# Designing a minibinder against a bacterial glutathione transferase

The target is a bacterial glutathione transferase, or possibly one domain of it. The site is a largely helical surface where hydrophobic side chains lie among glutamines and charged residues. The binder has 85 residues, and its starting version has no reliably modelled pose. All structures and binding effects here are computed, not measured.

Target sequence: FYRVQREYLEELYPDTAIYPKDIQARARARQIQAWLRSDLVALRTERPTDVIFIQPKSTPLSEEGKKAAEKLFFVAEKLLASDAEFLFGSWSIVDAELALMLQRLIQNGDAVSERLKNYALQQWQRPSVQKWLALRHK

Starting binder: SPKLTLSALQAAIYMAKQSYENVKGMKDKDNKMRILKMQKRNLEDYIEQLENMEVDEDDEDTAEELLEIAKDLLAKVEEAMRENS

Co-folded model of the target and the binder:
Amino acid sequence: FYRVQREYLEELYPDTAIYPKDIQARARARQIQAWLRSDLVALRTERPTDVIFIQPKSTPLSEEGKKAAEKLFFVAEKLLASDAEFLFGSWSIVDAELALMLQRLIQNGDAVSERLKNYALQQWQRPSVQKWLALRHK
Amino acid sequence: SPKLTLSALQAAIYMAKQSYENVKGMKDKDNKMRILKMQKRNLEDYIEQLENMEVDEDDEDTAEELLEIAKDLLAKVEEAMRENS
Repeated sequence: FYRVQREYLEELYPDTAIYPKDIQARARARQIQAWLRSDLVALRTERPTDVIFIQPKSTPLSEEGKKAAEKLFFVAEKLLASDAEFLFGSWSIVDAELALMLQRLIQNGDAVSERLKNYALQQWQRPSVQKWLALRHK
Repeated sequence: SPKLTLSALQAAIYMAKQSYENVKGMKDKDNKMRILKMQKRNLEDYIEQLENMEVDEDDEDTAEELLEIAKDLLAKVEEAMRENS
């Protein structure tokens, strides 16, 4: 349980390798990152990372959990408009963090749109993301 | 790829199993193939690590079980790749 204390991918890689190079895109990336780390409390509580590393939760989402999930979907769909593969044109750490938030629902079998499921699964299979996840569990 | 402990491999293989269940129903064939290829690469790495791991007597049953699960999952991924081609 305490073996997942290394939660941030940036602890493994320098910032210049994992954030957008454009200054405005980088500021927006950090803004999204801060949002994912601070909001959606009911979702993060009801679908903890145990769903990803150990087993699904059988308890349905509460009203608050459903509202948090709907907020996540609304924001993610706006950020990934149309057929965007990445939030900022190429892969960045925020794609991994958004995918992690979605994976709390996907890995539990909760309803997620095909678009967001495909996005999250694509980010999930990257070797850098898998290394990060495996080391977090350790 | 980093060397993983037995506990980390257990988590990685669990994550791979769940990820495969979500990928096998994917409709976008090009994206599905891309993901399946990455899953195959990851599983081959886990299997190699398990096969080369020195395990304590207490962990032998766990390591053997994980290796069997990983190999079964790799076979499913390869089957899915064939069906998707």

## M15V

The first mutant puts a β-branched valine at M15, in the binder's first helix, which has no assignable contacts yet. It ranks lower than the start, which remains the current lead. Neither docks reliably, so contacts offer no explanation.

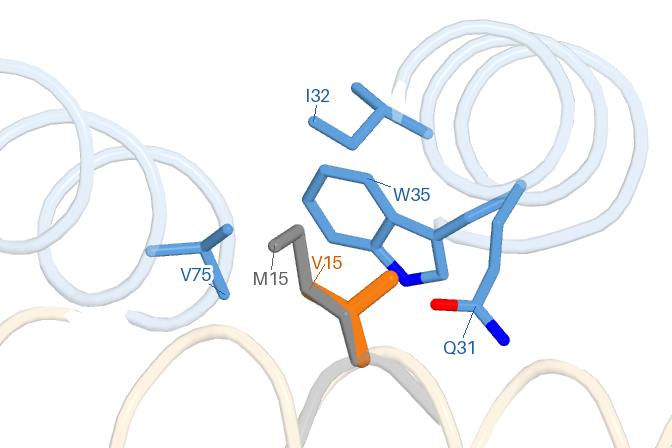
M15V near target Q31, I32, W35 and V75, with the old binder overlaid on the new pose (old side chain gray, new orange, target residues blue). The close-ups each come from a single predicted structure, whose polar contacts are dashed; the description keeps to bonds found in a majority of the models.

## P2M and M15L

Next, leucine replaces M15 and methionine replaces P2, in the binder's N-terminal loop; neither has known partners. Predicted affinity falls and the pair is dropped. The pose is still uncertain, leaving the cause open.

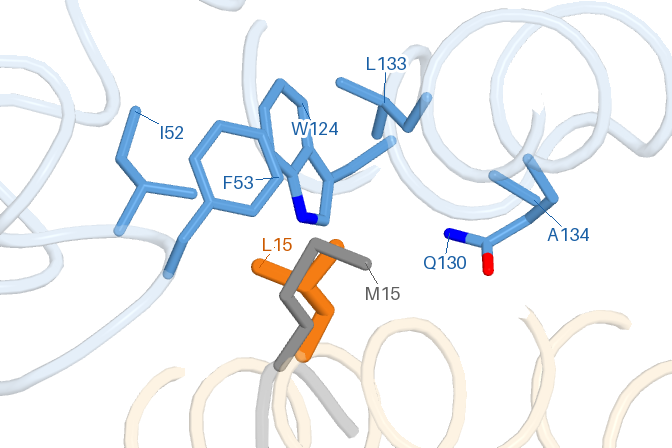
M15L near target I52, F53, W124, Q130, L133 and A134.

## N22L and M26N

The binder's N22, in helix 1, becomes hydrophobic, while M26, in the following loop, becomes polar. Their contacts are likewise unknown. The ranking hardly moves, no dependable pose emerges, and the start stays in place.

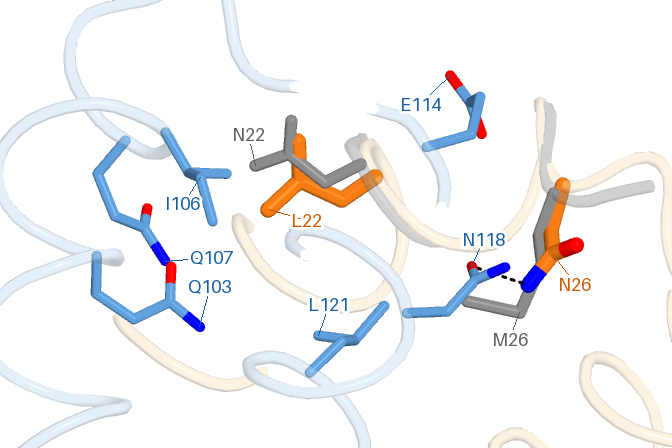
N22L and M26N with target Q103, I106, Q107, E114, N118 and L121.

## S19N

S19, another helix 1 residue without defined partners, becomes asparagine. This is predicted to boost binding, and the mutant becomes the current lead. A pose now emerges, with N19 hydrogen-bonding to target Q107, W124 and Q130 and packing against Q125. The amide reaches farther than a serine hydroxyl and both donates and accepts hydrogen bonds, which probably anchors the helix.

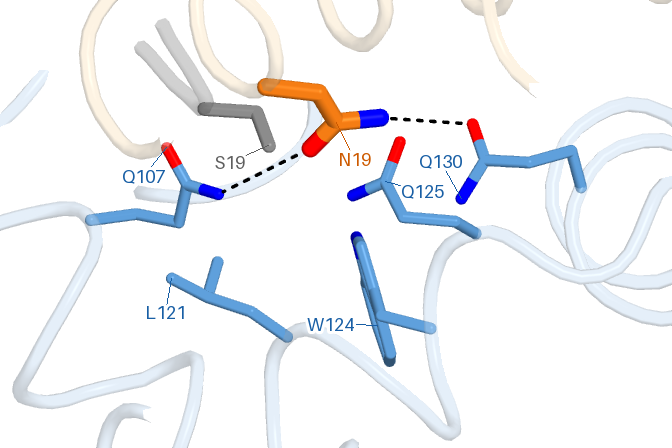
S19N among target Q107, L121, W124, Q125 and Q130.

## S7D

The binder's S7, early in helix 1, grazes target K138. With aspartate there, predicted affinity is essentially unchanged, so serine stays. D7 only brushes target H137 and forms no salt bridge, suggesting a peripheral position.

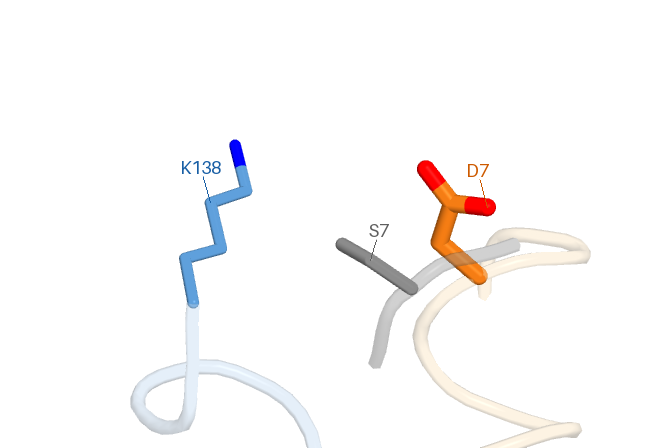
S7D beside target K138.

## Q39S and N42D

Both substitutions lie in binder helix 2. Q39 hydrogen-bonds to and packs against target Q125, while N42 bonds to that residue's backbone and rests on P127. The mutant ranks far lower and is discarded. Its pose becomes unreliable. Serine may fall short of Q125, and aspartate cannot donate to a backbone carbonyl, but the effects are not separated.

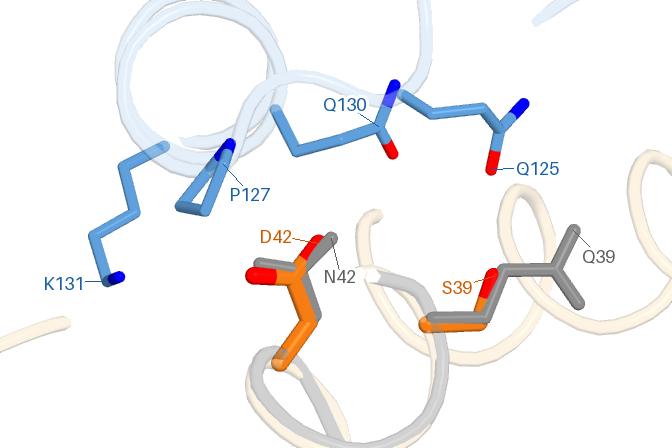
N42D and Q39S, overlaid on the earlier pose, with target Q125, P127, Q130 and K131.

## S1Y and D45A

Target K131 hydrogen-bonds to the binder's terminal S1 and forms a salt bridge with D45 in helix 2. Substituting tyrosine and alanine is predicted to diminish binding, and neither is kept. The docking turns uncertain, plausibly because the lysine loses both partners at once.

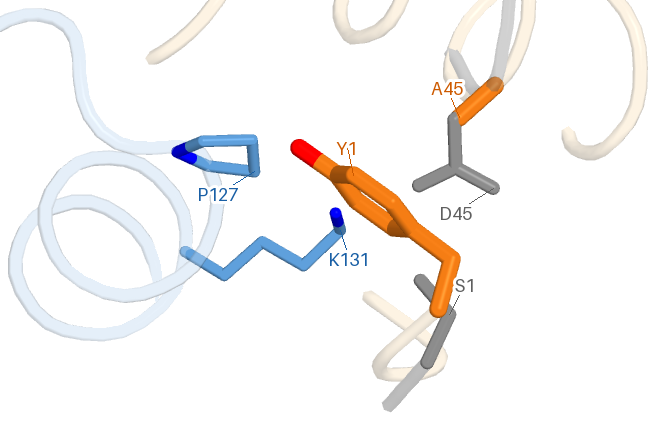
S1Y and D45A, overlaid on the earlier pose, near target P127 and K131.

## S1G

Here only S1, with its bond to target K131, is replaced. The mutant ranks about level with the current lead, which stands. G1 makes no lasting contact, and binder P2 leaves target L135. The serine's bond thus looks dispensable, hinting that the previous loss came from removing D45 or adding tyrosine's bulk.

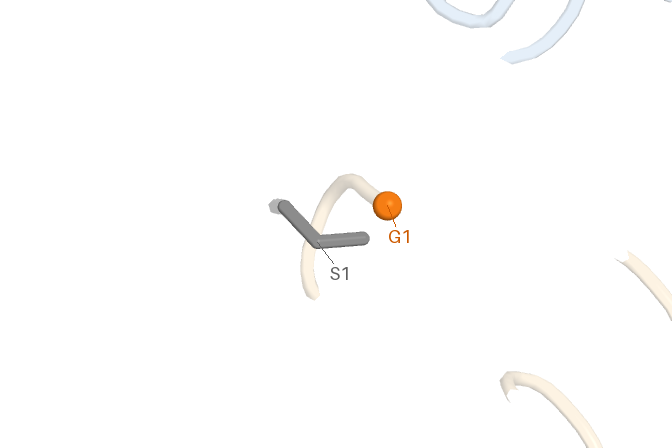
S1G, with the old binder overlaid on the new pose and no target residue near enough to draw.

## Y14F and N42K

Y14, in binder helix 1, packs against target I52, F53 and I54 and hydrogen-bonds to the I54 backbone. It loses its hydroxyl, while N42, the partner of the target's Q125 backbone, becomes lysine. Predicted affinity falls steeply and the pair is set aside. No reliable pose survives. Either lost bond could matter, as could a new positive charge near target K131.

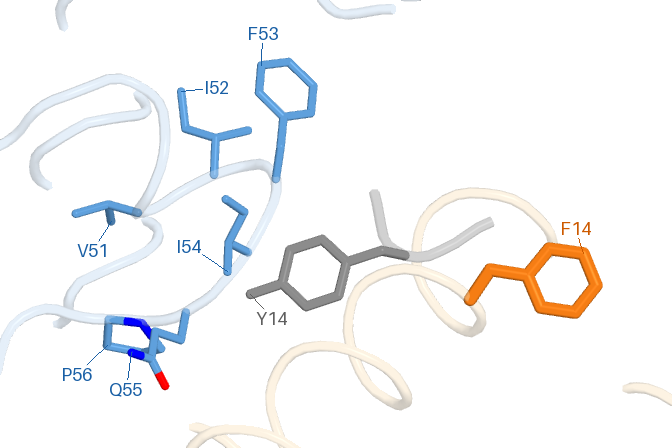
Y14F against target V51, I52, F53, I54, Q55 and P56.

## A8I and M38F

The binder's A8, in helix 1, sits against target A134, and M38, in helix 2, lies on Q125 and R126. Enlarging both gives what is expected to be a much weaker binder, so the current lead holds. The pose is again undefined; one or both bulkier side chains may prevent close approach.

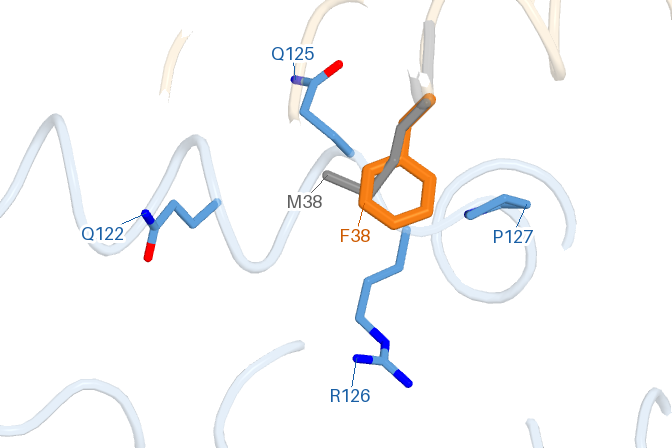
M38F, overlaid on the earlier pose, with target Q122, Q125, R126 and P127.

## Q18R and M26F

Q18, in binder helix 1, only skims target Q107, and loop residue M26 does the same at N118 and L121. With arginine and phenylalanine, predicted affinity rises sharply, making this the current lead.

R18 hydrogen-bonds to the target's I52 backbone and to Q107, against which it also packs. F26 lies across target E114, K117 and N118. The pose shifts: binder M15 gains target W124, N19 gains L121 and A8 gains H137, while the N-terminus gives up L135 and its bond to K131. A longer hydrogen-bond donor and a broad ring probably turn glancing contacts into firm ones, though their shares are unknown.

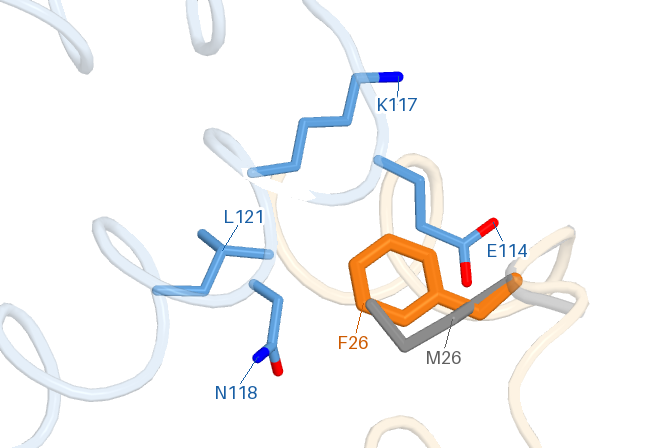
M26F with target E114, K117, N118 and L121, the old binder overlaid on the new pose.

## A11E and N31R

Charges replace the binder's A11, which touches target H137 from helix 1, and N31, which touches N118 from helix 2. Predicted binding stays much the same, and neither is adopted. E11 forms a salt bridge with target R136, and R31 does so with D83 and E114. However, R31 also approaches target R115; that repulsion and the cost of desolvating charges may cancel the gains.

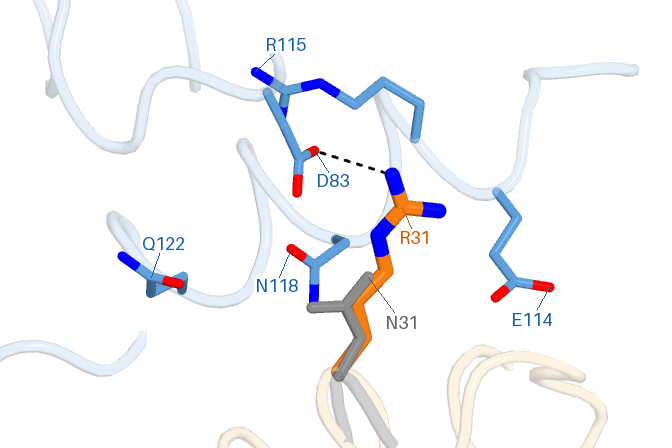
N31R among target D83, E114, R115, N118 and Q122.

## N19M

In the current lead, N19 hydrogen-bonds to target Q107 and packs against L121. Methionine here ranks far lower, so asparagine stays. M19 touches target L121, W124 and Q125 but loses the hydrogen bond, and binder M15 parts from I52 and W124. Hydrophobic contact apparently cannot replace a well-placed amide.

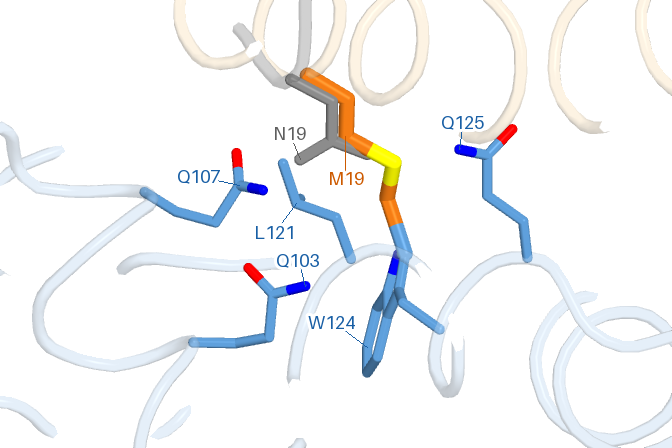
N19M with target Q103, Q107, L121, W124 and Q125.

## P2E and K27Y

Both binder residues are in loops: P2 rests on target Q130 and K131, and K27 bonds to E114 through its backbone. This mutant is expected to be a weaker binder and is dropped. Y27 preserves the backbone bond, but E2 touches only K131, without a salt bridge. Losing proline's packing or lysine's charge near E114 could be responsible.

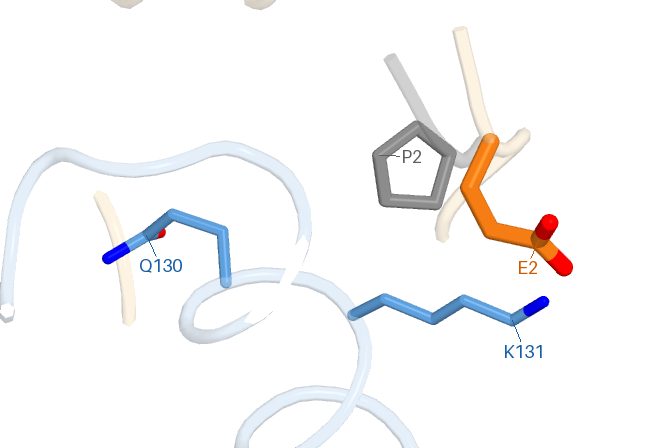
P2E beside target Q130 and K131.

## R34T

R34, in binder helix 2, packs against target Q122. Shortening it to threonine leaves the ranking about the same, and the current lead is retained. T34 scarcely reaches Q122, so the arginine's packing seems to contribute little.

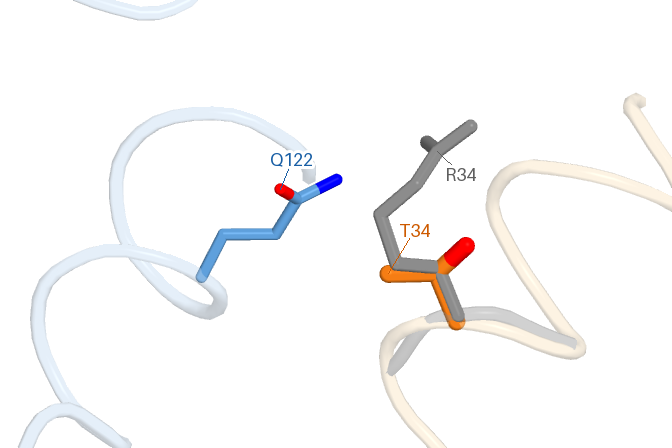
R34T beside target Q122.

## N22V and R34K

The binder's N22 packs against target I106 and K117 and hydrogen-bonds to the latter; R34 still leans on Q122. Valine and lysine together are predicted to boost binding, and this mutant becomes the current lead.

V22 trades the hydrogen bond for added contact with target L121, a nonpolar setting that should suit it. K34 forms a salt bridge with target E85 and a hydrogen bond to Q122. Binder R18 also gains the target's V51 backbone, and F26 reaches L121. Either substitution could account for the improvement.

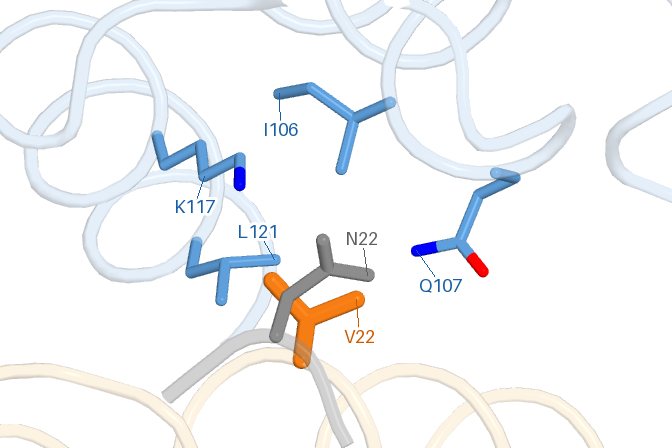
N22V among target I106, Q107, K117 and L121.

## A12W and Q39N

A12, in binder helix 1, and Q39, in helix 2, now make only marginal contact with target Q130 and Q125, respectively. Tryptophan and asparagine rank lower and are not kept. W12 packs against target W124, Q130 and L133, and N39 remains marginal. Meanwhile binder N19 loses its bond to Q103 and I35 leaves N118, so the ring may disturb neighboring contacts.

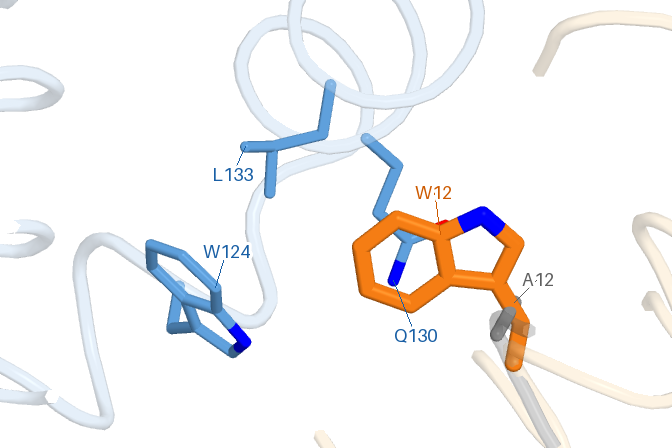
A12W against target W124, Q130 and L133.

## M15W and N19T

The binder's M15 packs against target I52, Q107 and W124, while N19 hydrogen-bonds to Q103 and Q107 and touches L121. Predicted affinity falls with this pair, leaving the current lead in place. W15 adds target F53, but T19 bonds to Q125 instead of the other two glutamines, and binder Y46 loses its bond to Q130. Losing the amide is a likely cost, though tryptophan's bulk may contribute.

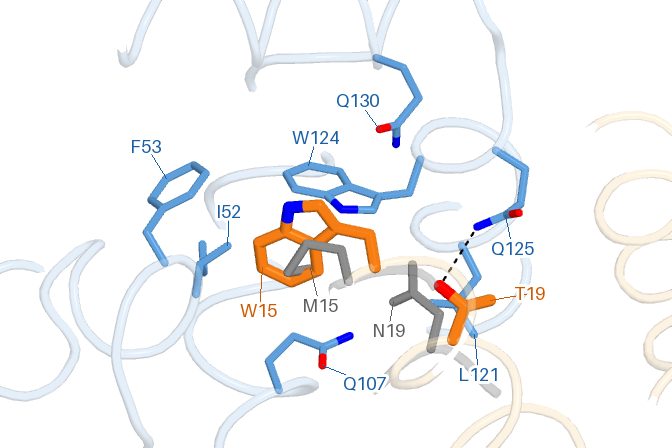
M15W and N19T with target I52, F53, Q107, L121, W124, Q125 and Q130.

## L4I and I35V

L4, in the binder's N-terminal loop, grazes target A134, and I35, in helix 2, packs against N118, L121 and Q122. These conservative substitutions are predicted to diminish binding and are dropped. I4 touches target K138, while V35 retains only L121, suggesting that valine is too short.

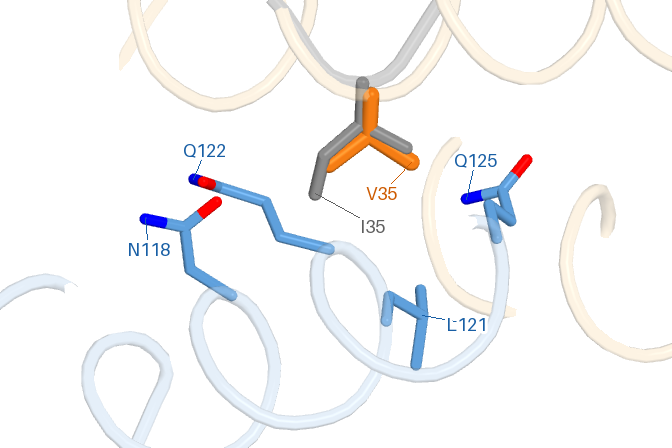
I35V with target N118, L121, Q122 and Q125.

## The best design

The best design carries Q18R, S19N, N22V, M26F and R34K. It ranks far higher than the start, and its interface is modelled with confidence.

Its sequence: SPKLTLSALQAAIYMAKRNYEVVKGFKDKDNKMKILKMQKRNLEDYIEQLENMEVDEDDEDTAEELLEIAKDLLAKVEEAMRENS

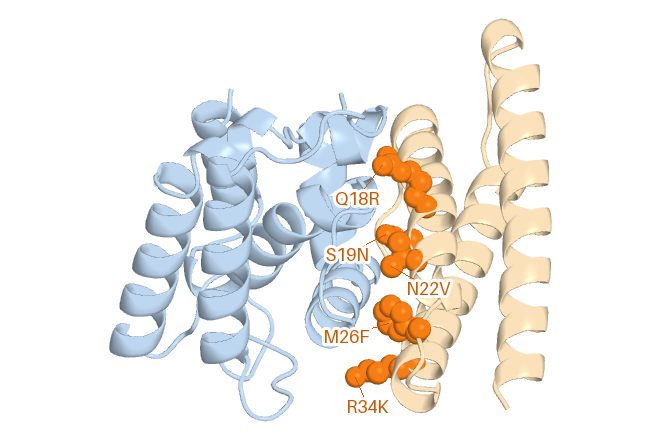
The whole complex, with the target pale blue, the binder pale orange and the substituted side chains as orange spheres.

## What this target wants

The predictions favor a small amide at binder position 19, bonding to target Q103 and Q107, and a long donor at 18 that reaches the V51 and I52 backbone. Around these they favor hydrophobic packing: methionine at 15 against target I52 and W124, with valine at 22, an aromatic ring at 26 and isoleucine at 35 converging on L121.

Helix 2 supplies a supporting edge, with K34 pairing with target E85, M38 lying on Q122 and Q125, N42 bonding to the Q125 backbone and Y46 to Q130. The backbone of binder residues 27 and 28 holds target E114.

The predictions argue most directly against replacing N19. Paired substitutions also suggest avoiding extra bulk at 8, 12, 15 and 38, a charge at 42 and a shorter side chain at 35. Added salt bridges or packing do not by themselves raise predicted affinity, and they appear most useful when the central hydrogen bonds stay intact.